Designing a minibinder for a DUF3515 family protein

The surface covered by this binder is a short helix, the loops near it and a little of one strand, on a DUF3515 family protein from Pseudokineococcus. It offers nonpolar side chains, exposed backbone and a few charges. The binder, 93 residues long, meets it with its second and third helices. All structures and binding effects here come from computation, not measurement.

Target sequence: MTGTAPRRRALVAATALLLLPGCGGSPVAAPAAPEAADPGCASVLVLVREVDELAGLPRVASTGQSTAAWASPDRSEQVVLRCGVDLPGPTTDACLSVDGVDWVASDAEASPPWTTYGRAPATQVAVTGDLTAADVLPGLGGAVEALEARRSCS

Starting binder: SLKKEALRIIKASSPIDVDPDDDNITIEDFGKIVLSYISFLSSFLDIPNAPEYDDDLYELHDIVMSFDGSDDEKFLKDALKLVSKLGAVVLNN

The predicted pose of the binder on its target:
């Protein structure tokens, strides 16, 4: 006869707890790259910790070794960095230079993902949403430059 | 040994697949394992809880990157101190 009120208060408390994860956020899924354990990724990831905001997006937790993420609260816009991806082949196709860092884009229109060129291990940056190379890549140069460029796109 | 003690912590507190009792792990191999551990810690520690450990991660990274082979015992002691501290943070989460 009176069991409804305790359940409603418990449901409200549980609902409030579910809303609180929005402040700390659920981790962005970022599977570790094949060479995520490469010792060179340490230098990139240590410097990436200094990037609290990227493309107007706050830093959020990510799930894989040698990964970093920035995302909107609803996760509709995300930037995911993964160190230790396969090295891009020697090519000038779809190459971008951003502040002295060379990236291979997915196409001639500079579509993501973008992968560092000429640095080992390679770092890939993927996007959810309509973020451009110009929105994202300038903020990451300081971190990826921890690895010496041994080749350039040209 | 100090190296084995640090490797046990790394194995217990990360997905890194290392055998702490493998006597073939050289001090140079250990340095690479610690770098891999740093890349795990740099990603795994939650934001906003991560900033308070930034200096420890930076220091551990510098200890490994500046090691020149001149004093193995100092290197291992300095690395173990930070590996122990950071490993305890992971294991207490």
């Amino acid at each position: 006869m009176t069991g409804t009120a305790p359940r409603r208060r418990a449901l409200v408390a549980a609902t409030a707890l579910l809303l609180l994860p929005g402040c700390g956020g659920s981790p962005v899924a970022a599977p570790a790259a094949p060479e995520a354990a490469d010792p060179g990724c340490a230098s990139v990831l240590v410097l990436v910790r200094e990037v609290d905001e990227l493309a107007g997006l706050p830093r959020v937790a990510s799930t894989g070794q040698s990964t970093a993420a920035w995302a909107s609260p609803d996760r509709s816009e995300q930037v995911v960095l993964r160190c230790g991806v396969d090295l891009p082949g020697p090519t000038t196709d779809a190459c971008l230079s951003v502040d002295g860092v060379d990236w291979v884009a997915s196409d001639a229109e500079a579509s993501p993902p973008w992968t560092t060129y000429g640095r080992a291990p390679a770092t890939q940056v993927a996007v959810t949403g309509d973020l451009t190379a110009a929105d994202v890549l300038p903020g990451l140069g300081g971190a990826v430059e921890a690895l010496e460029a041994r080749r350039s796109c040209s | 040994s100090l190296k084995k003690e640090a490797l046990r912590i790394i194995k217990a507190s990360s997905p890194i697949d290392v055998d702490p009792d493998d006597d073939n792990i050289t001090i140079e191999d250990f340095g690479k394992i610690v770098l891999s551990y740093i890349s795990f810690l740099s990603s795994f520690l939650d934001i906003p809880n991560a900033p308070e450990y930034d200096d420890d991660l930076y220091e551990l990274h510098d200890i490994v990157m500046s090691f020149d082979g001149s004093d193995d015992e100092k290197f291992l002691k300095d690395a173990l101190k930070l590996v122990s501290k950071l490993g305890a943070v992971v294991l207490n989460n």

Each variant makes one change to the best design so far and is compared with it.

Problem: Binder K32, in helix 2, rests against target P39. Might K32→R be expected to bind more poorly?

Solution: Yes, poorer binding is expected. Arginine keeps both the charge and the proline contact, so the contacts leave this loss unexplained.

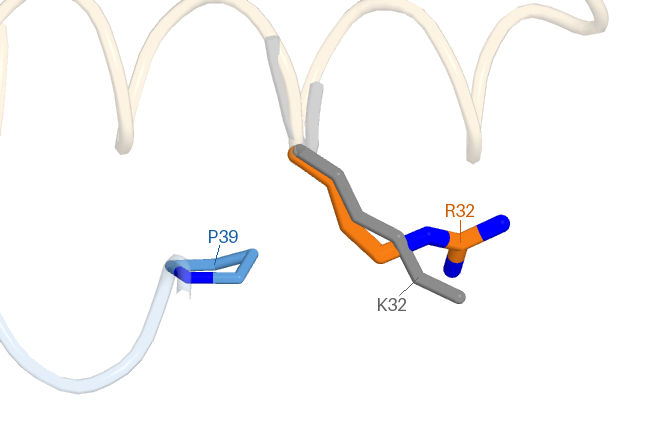
K32→R beside target P39, with the old side chain gray, the new one orange and the target blue. In every panel, a dashed line is a polar contact in that particular model; some don't hold up in repeat predictions, and the text doesn't count them.

Problem: Binder S39 sits against target C41 and A42 and hydrogen bonds to Q65 and S66, including a backbone-to-backbone bond with S66. What consequence does S39→N have?

Solution: Predicted binding becomes much weaker, and no reliable bound arrangement emerges. Asparagine is also polar, but probably too large where the chains come so close.

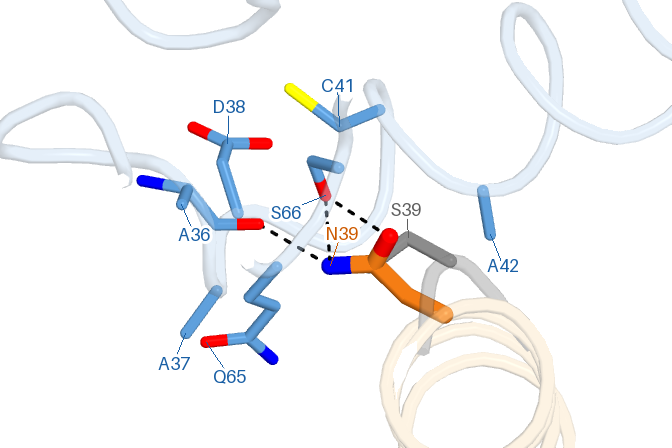
S39→N among target A37, C41, A42, Q65 and S66.

Problem: Binder L57, in helix 3, leans on target R49. Is L57→Q better, worse or a tie?

Solution: Far worse, by prediction. Glutamine still touches R49, but helix 2 loses contacts with target A37 and C41 while gaining others with R59. Leucine may better suit the hydrocarbon stem of R49.

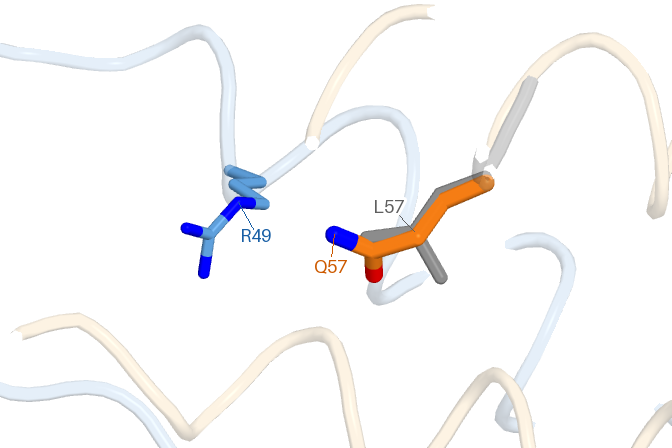
L57→Q next to target R49.

Problem: Binder S42 touches target L45 and R49, and its backbone hydrogen bonds to that arginine. Should we expect poorer binding from S42→E?

Solution: Yes, much poorer binding is expected, and the binder cannot be placed with confidence. Glutamate could in principle pair with arginine, but perhaps its charge sits badly beside the nonpolar target L45.

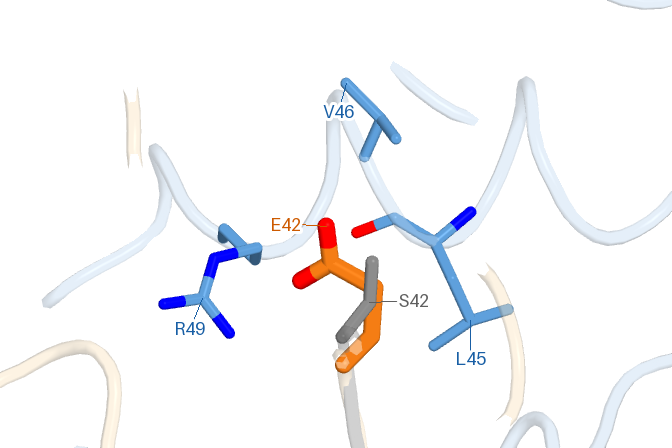
S42→E overlaid on the earlier pose, near target L45, V46 and R49.

Problem: Binder S43 hydrogen bonds to the backbone of target S66 and T67. What does S43→N do to binding?

Solution: Modelled binding weakens. Asparagine bonds to target S62, G64 and T67, while binder S39 and S42 lose packing against the target helix. The longer side chain may engage the loop at its neighbours' expense.

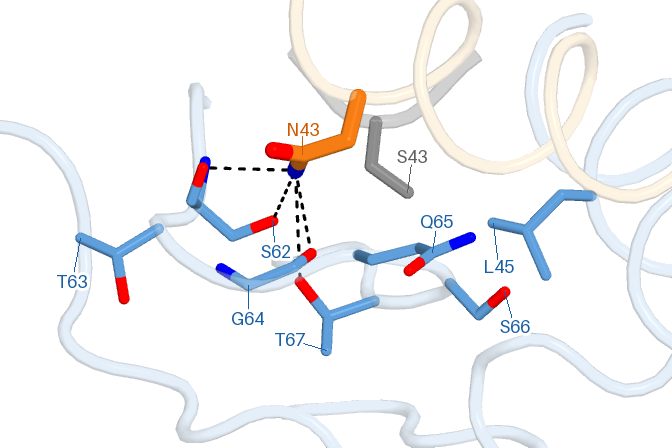
S43→N alongside target L45 and S62 through T67.

Problem: Back to binder S39, tucked between target C41, A42, Q65 and S66. How would you tag S39→F: better, worse or tie?

Solution: Worse, by a wide predicted margin, with no dependable picture of the complex. As with asparagine, crowding is the likely cause, and the ring cannot replace serine's hydrogen bonds.

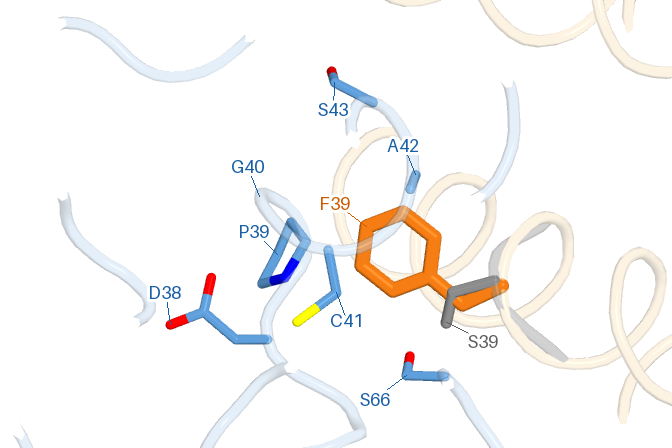
S39→F overlaid on the earlier pose, with target D38 through S43 and S66.

Problem: Binder F40 lies against target Q65. Might F40→Y be expected to bind more poorly?

Solution: No; it is predicted to bind better, and Y40 is carried forward. The ring still meets Q65, with no hydrogen bond to the target evident for its hydroxyl. Binder L45 now touches target R59 and V60, and the backbone of binder F44 bonds to target R49, though binder S43 loses its bonds to the target backbone. The gain may come from this resettling of helix 2.

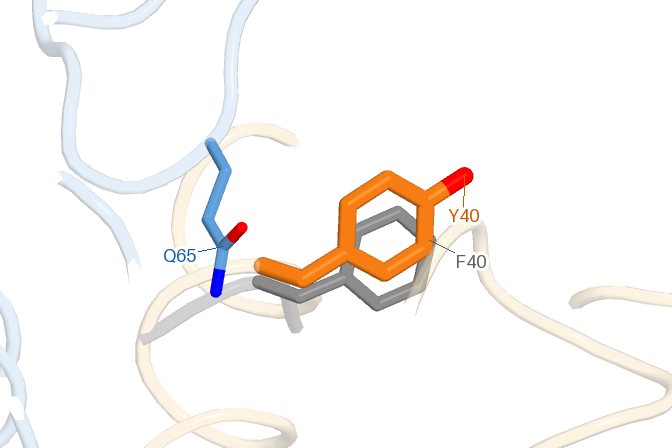
F40→Y beside target Q65.

Problem: In the Y40 design, binder D46 has no lasting target contact. What consequence does D46→V have?

Solution: Computed binding becomes weaker. Valine reaches target R59, V60 and A61, but binder S36 loses target A37, and binder S39 loses target C41. The new packing apparently fails to repay those losses.

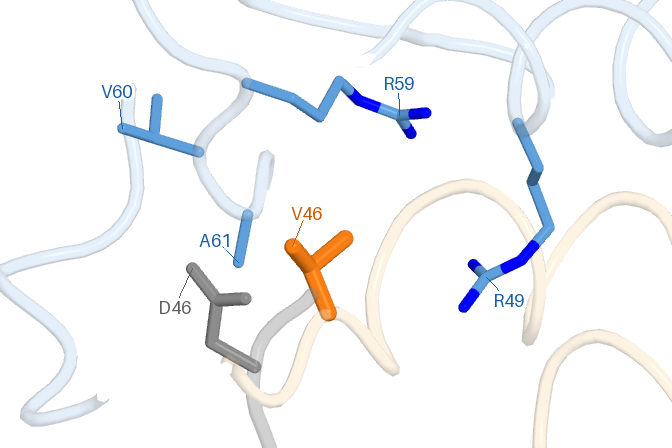
D46→V near target R49, R59, V60 and A61, with the earlier binder overlaid on the new pose.

Problem: Binder Y58, in helix 3, covers target V46 and R49. Better, worse or tie for Y58→F?

Solution: Far worse, in the prediction. The ring now touches target V46 and L47, and contacts with target A37 and C41 disappear. Phenylalanine may favor a seating that disturbs helix 2.

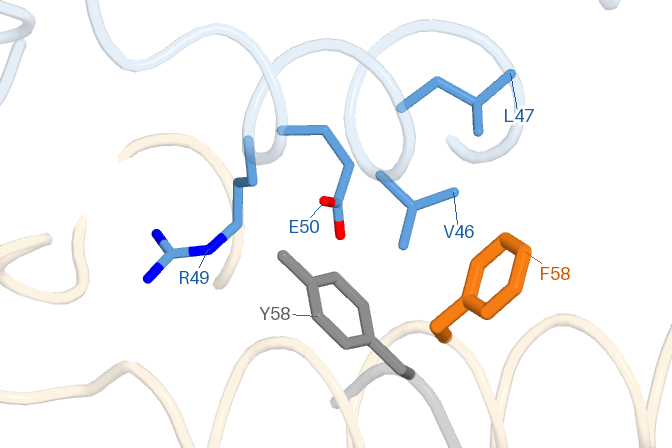
Y58→F with target V46, L47, R49 and E50.

Problem: Binder L35 spans target P39 and A42. Would L35→A be expected to weaken binding?

Solution: Yes, weaker binding is expected. Alanine keeps P39 but falls short of A42, probably leaving this nonpolar patch less well buried.

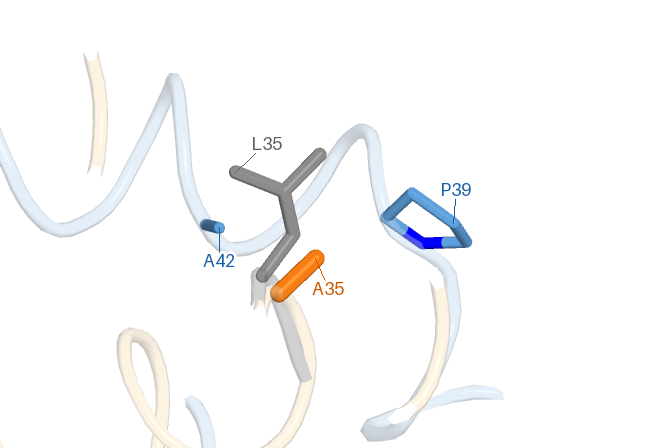
L35→A facing target P39 and A42.

Problem: Binder K32 still rests on target P39. How does K32→N affect binding?

Solution: Predicted binding weakens. Asparagine touches the proline, but the binder shifts and its S36 loses target A37. With arginine also falling short, neither charge nor this contact alone seems to explain the preference for lysine.

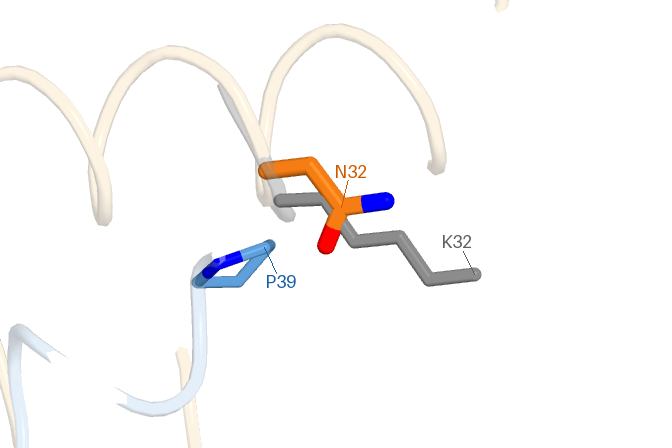
K32→N next to target P39.

Problem: Binder S42 now touches target L45 and keeps its backbone bond to target R49. Is S42→V better, worse or a tie?

Solution: Much worse, as modelled. Valine adds packing against R49, yet the binder loses its S36 bond to target A37, its F44 bond to target R49 and its contact with target C41. A side chain that branches beside the backbone may fit this helix poorly.

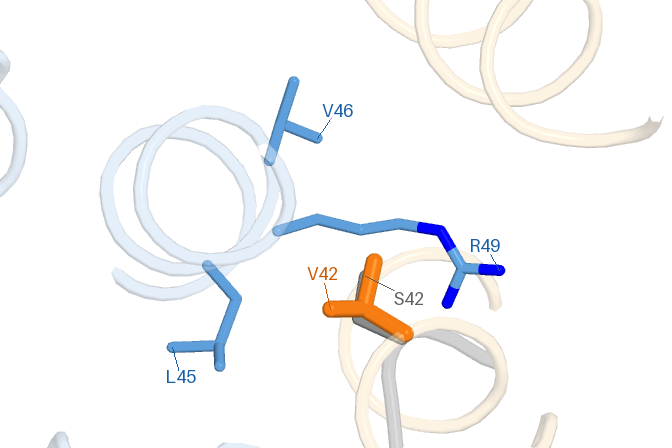
S42→V among target L45, V46 and R49.

Problem: Binder H61 nestles against target A42, S43 and V46, hydrogen bonding to that serine. Might H61→Y bind more poorly?

Solution: Yes, far poorer binding is expected. Tyrosine keeps the same contacts, while target R49 trades a contact with binder Y53 for one with binder S42. The larger ring may fit awkwardly, but the contacts hardly explain so large a drop.

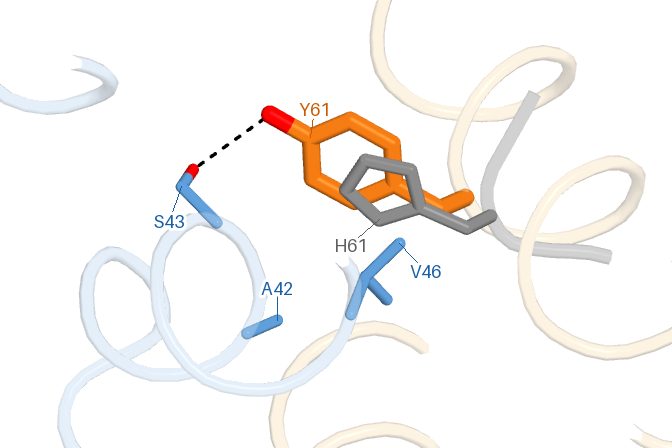
H61→Y against target A42, S43 and V46.

Problem: Binder P48, in helix 2, makes no consistent contact with the target. What consequence does P48→V have?

Solution: Predicted binding becomes stronger, and V48 joins Y40 in the best design so far. Valine has no regular target partner either. However, binder S42 gains a hydrogen bond to target R49, and binder S43 bonds to the backbone of target G64 and T67, while some packing on the target helix is lost. Proline restricts the backbone and lacks an amide hydrogen, so replacing it may let these serines settle differently.

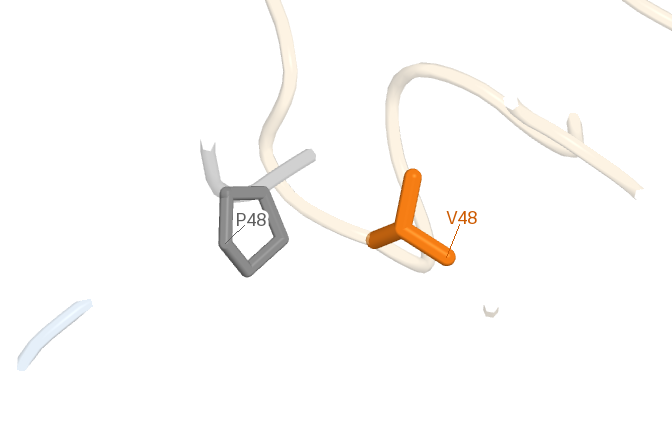
P48→V with the earlier binder overlaid on the new pose and no target residue near enough to draw.

Problem: Binder Y58 still covers target V46 and R49. Which tag fits Y58→I: better, worse or tie?

Solution: Roughly a tie in predicted binding, so Y58 stays. Isoleucine only grazes V46. Tyrosine's ring and hydroxyl thus seem dispensable, and the missing hydroxyl alone cannot explain the phenylalanine result.

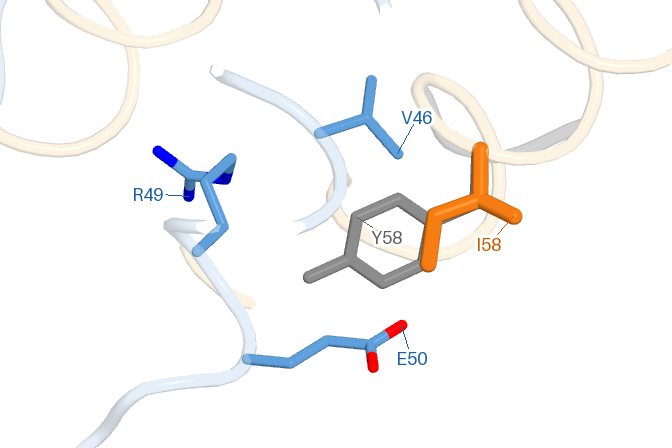
Y58→I near target V46, R49 and E50.

Problem: Binder S42 now bonds to target R49 through both backbone and side chain. Might S42→Y be expected to bind more poorly?

Solution: Yes, poorer binding is expected. Tyrosine keeps the backbone bond and touches target L45, V46 and R49, but the side-chain bond goes, as does the bond from binder S43 to target T67. Serine may best preserve the surrounding contacts. Size alone is an unlikely explanation, since glutamate and valine cost more in their own comparisons.

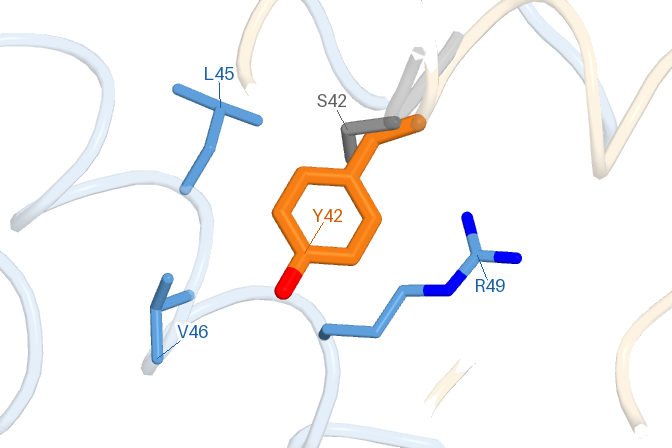
S42→Y beside target L45, V46 and R49.

The best design overall is F40→Y + P48→V, predicted to bind far better than the start, with a confidently modelled interface.

Final binder: SLKKEALRIIKASSPIDVDPDDDNITIEDFGKIVLSYISYLSSFLDIVNAPEYDDDLYELHDIVMSFDGSDDEKFLKDALKLVSKLGAVVLNN

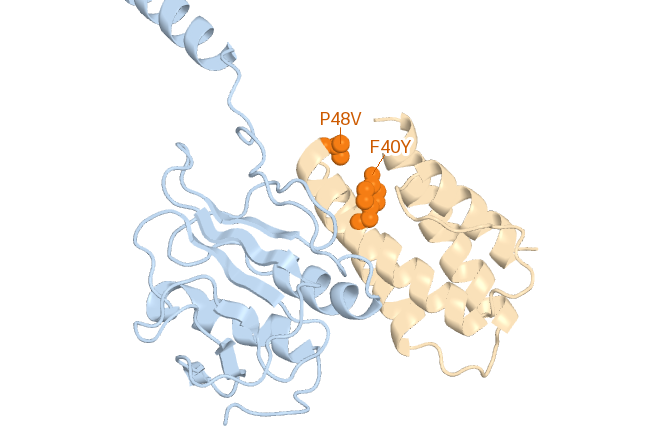
The final complex, with the target pale blue, the binder pale orange and the side chains from F40→Y + P48→V as orange spheres.

The predictions favor a binder that covers the target helix and hydrogen bonds to the adjoining loops. Binder L35 and I38 supply nonpolar bulk around target P39 and A42, with lysine preferred at 32 and histidine at 61. Small polar side chains, binder S36, S39 and S43, bond to target A37 and G64 through T67. Binder S42 bonds to target R49, while acidic binder D46 and D54 form salt bridges with it, D46 also pairing with target R59.

Around this core, the predictions favor tyrosine at binder position 40, valine over proline at 48, leucine over glutamine at 57, and tyrosine or isoleucine over phenylalanine at 58. They argue against enlarging the serines at 39, 42 and 43, trimming L35, or adding nonpolar contacts at the cost of existing hydrogen bonds.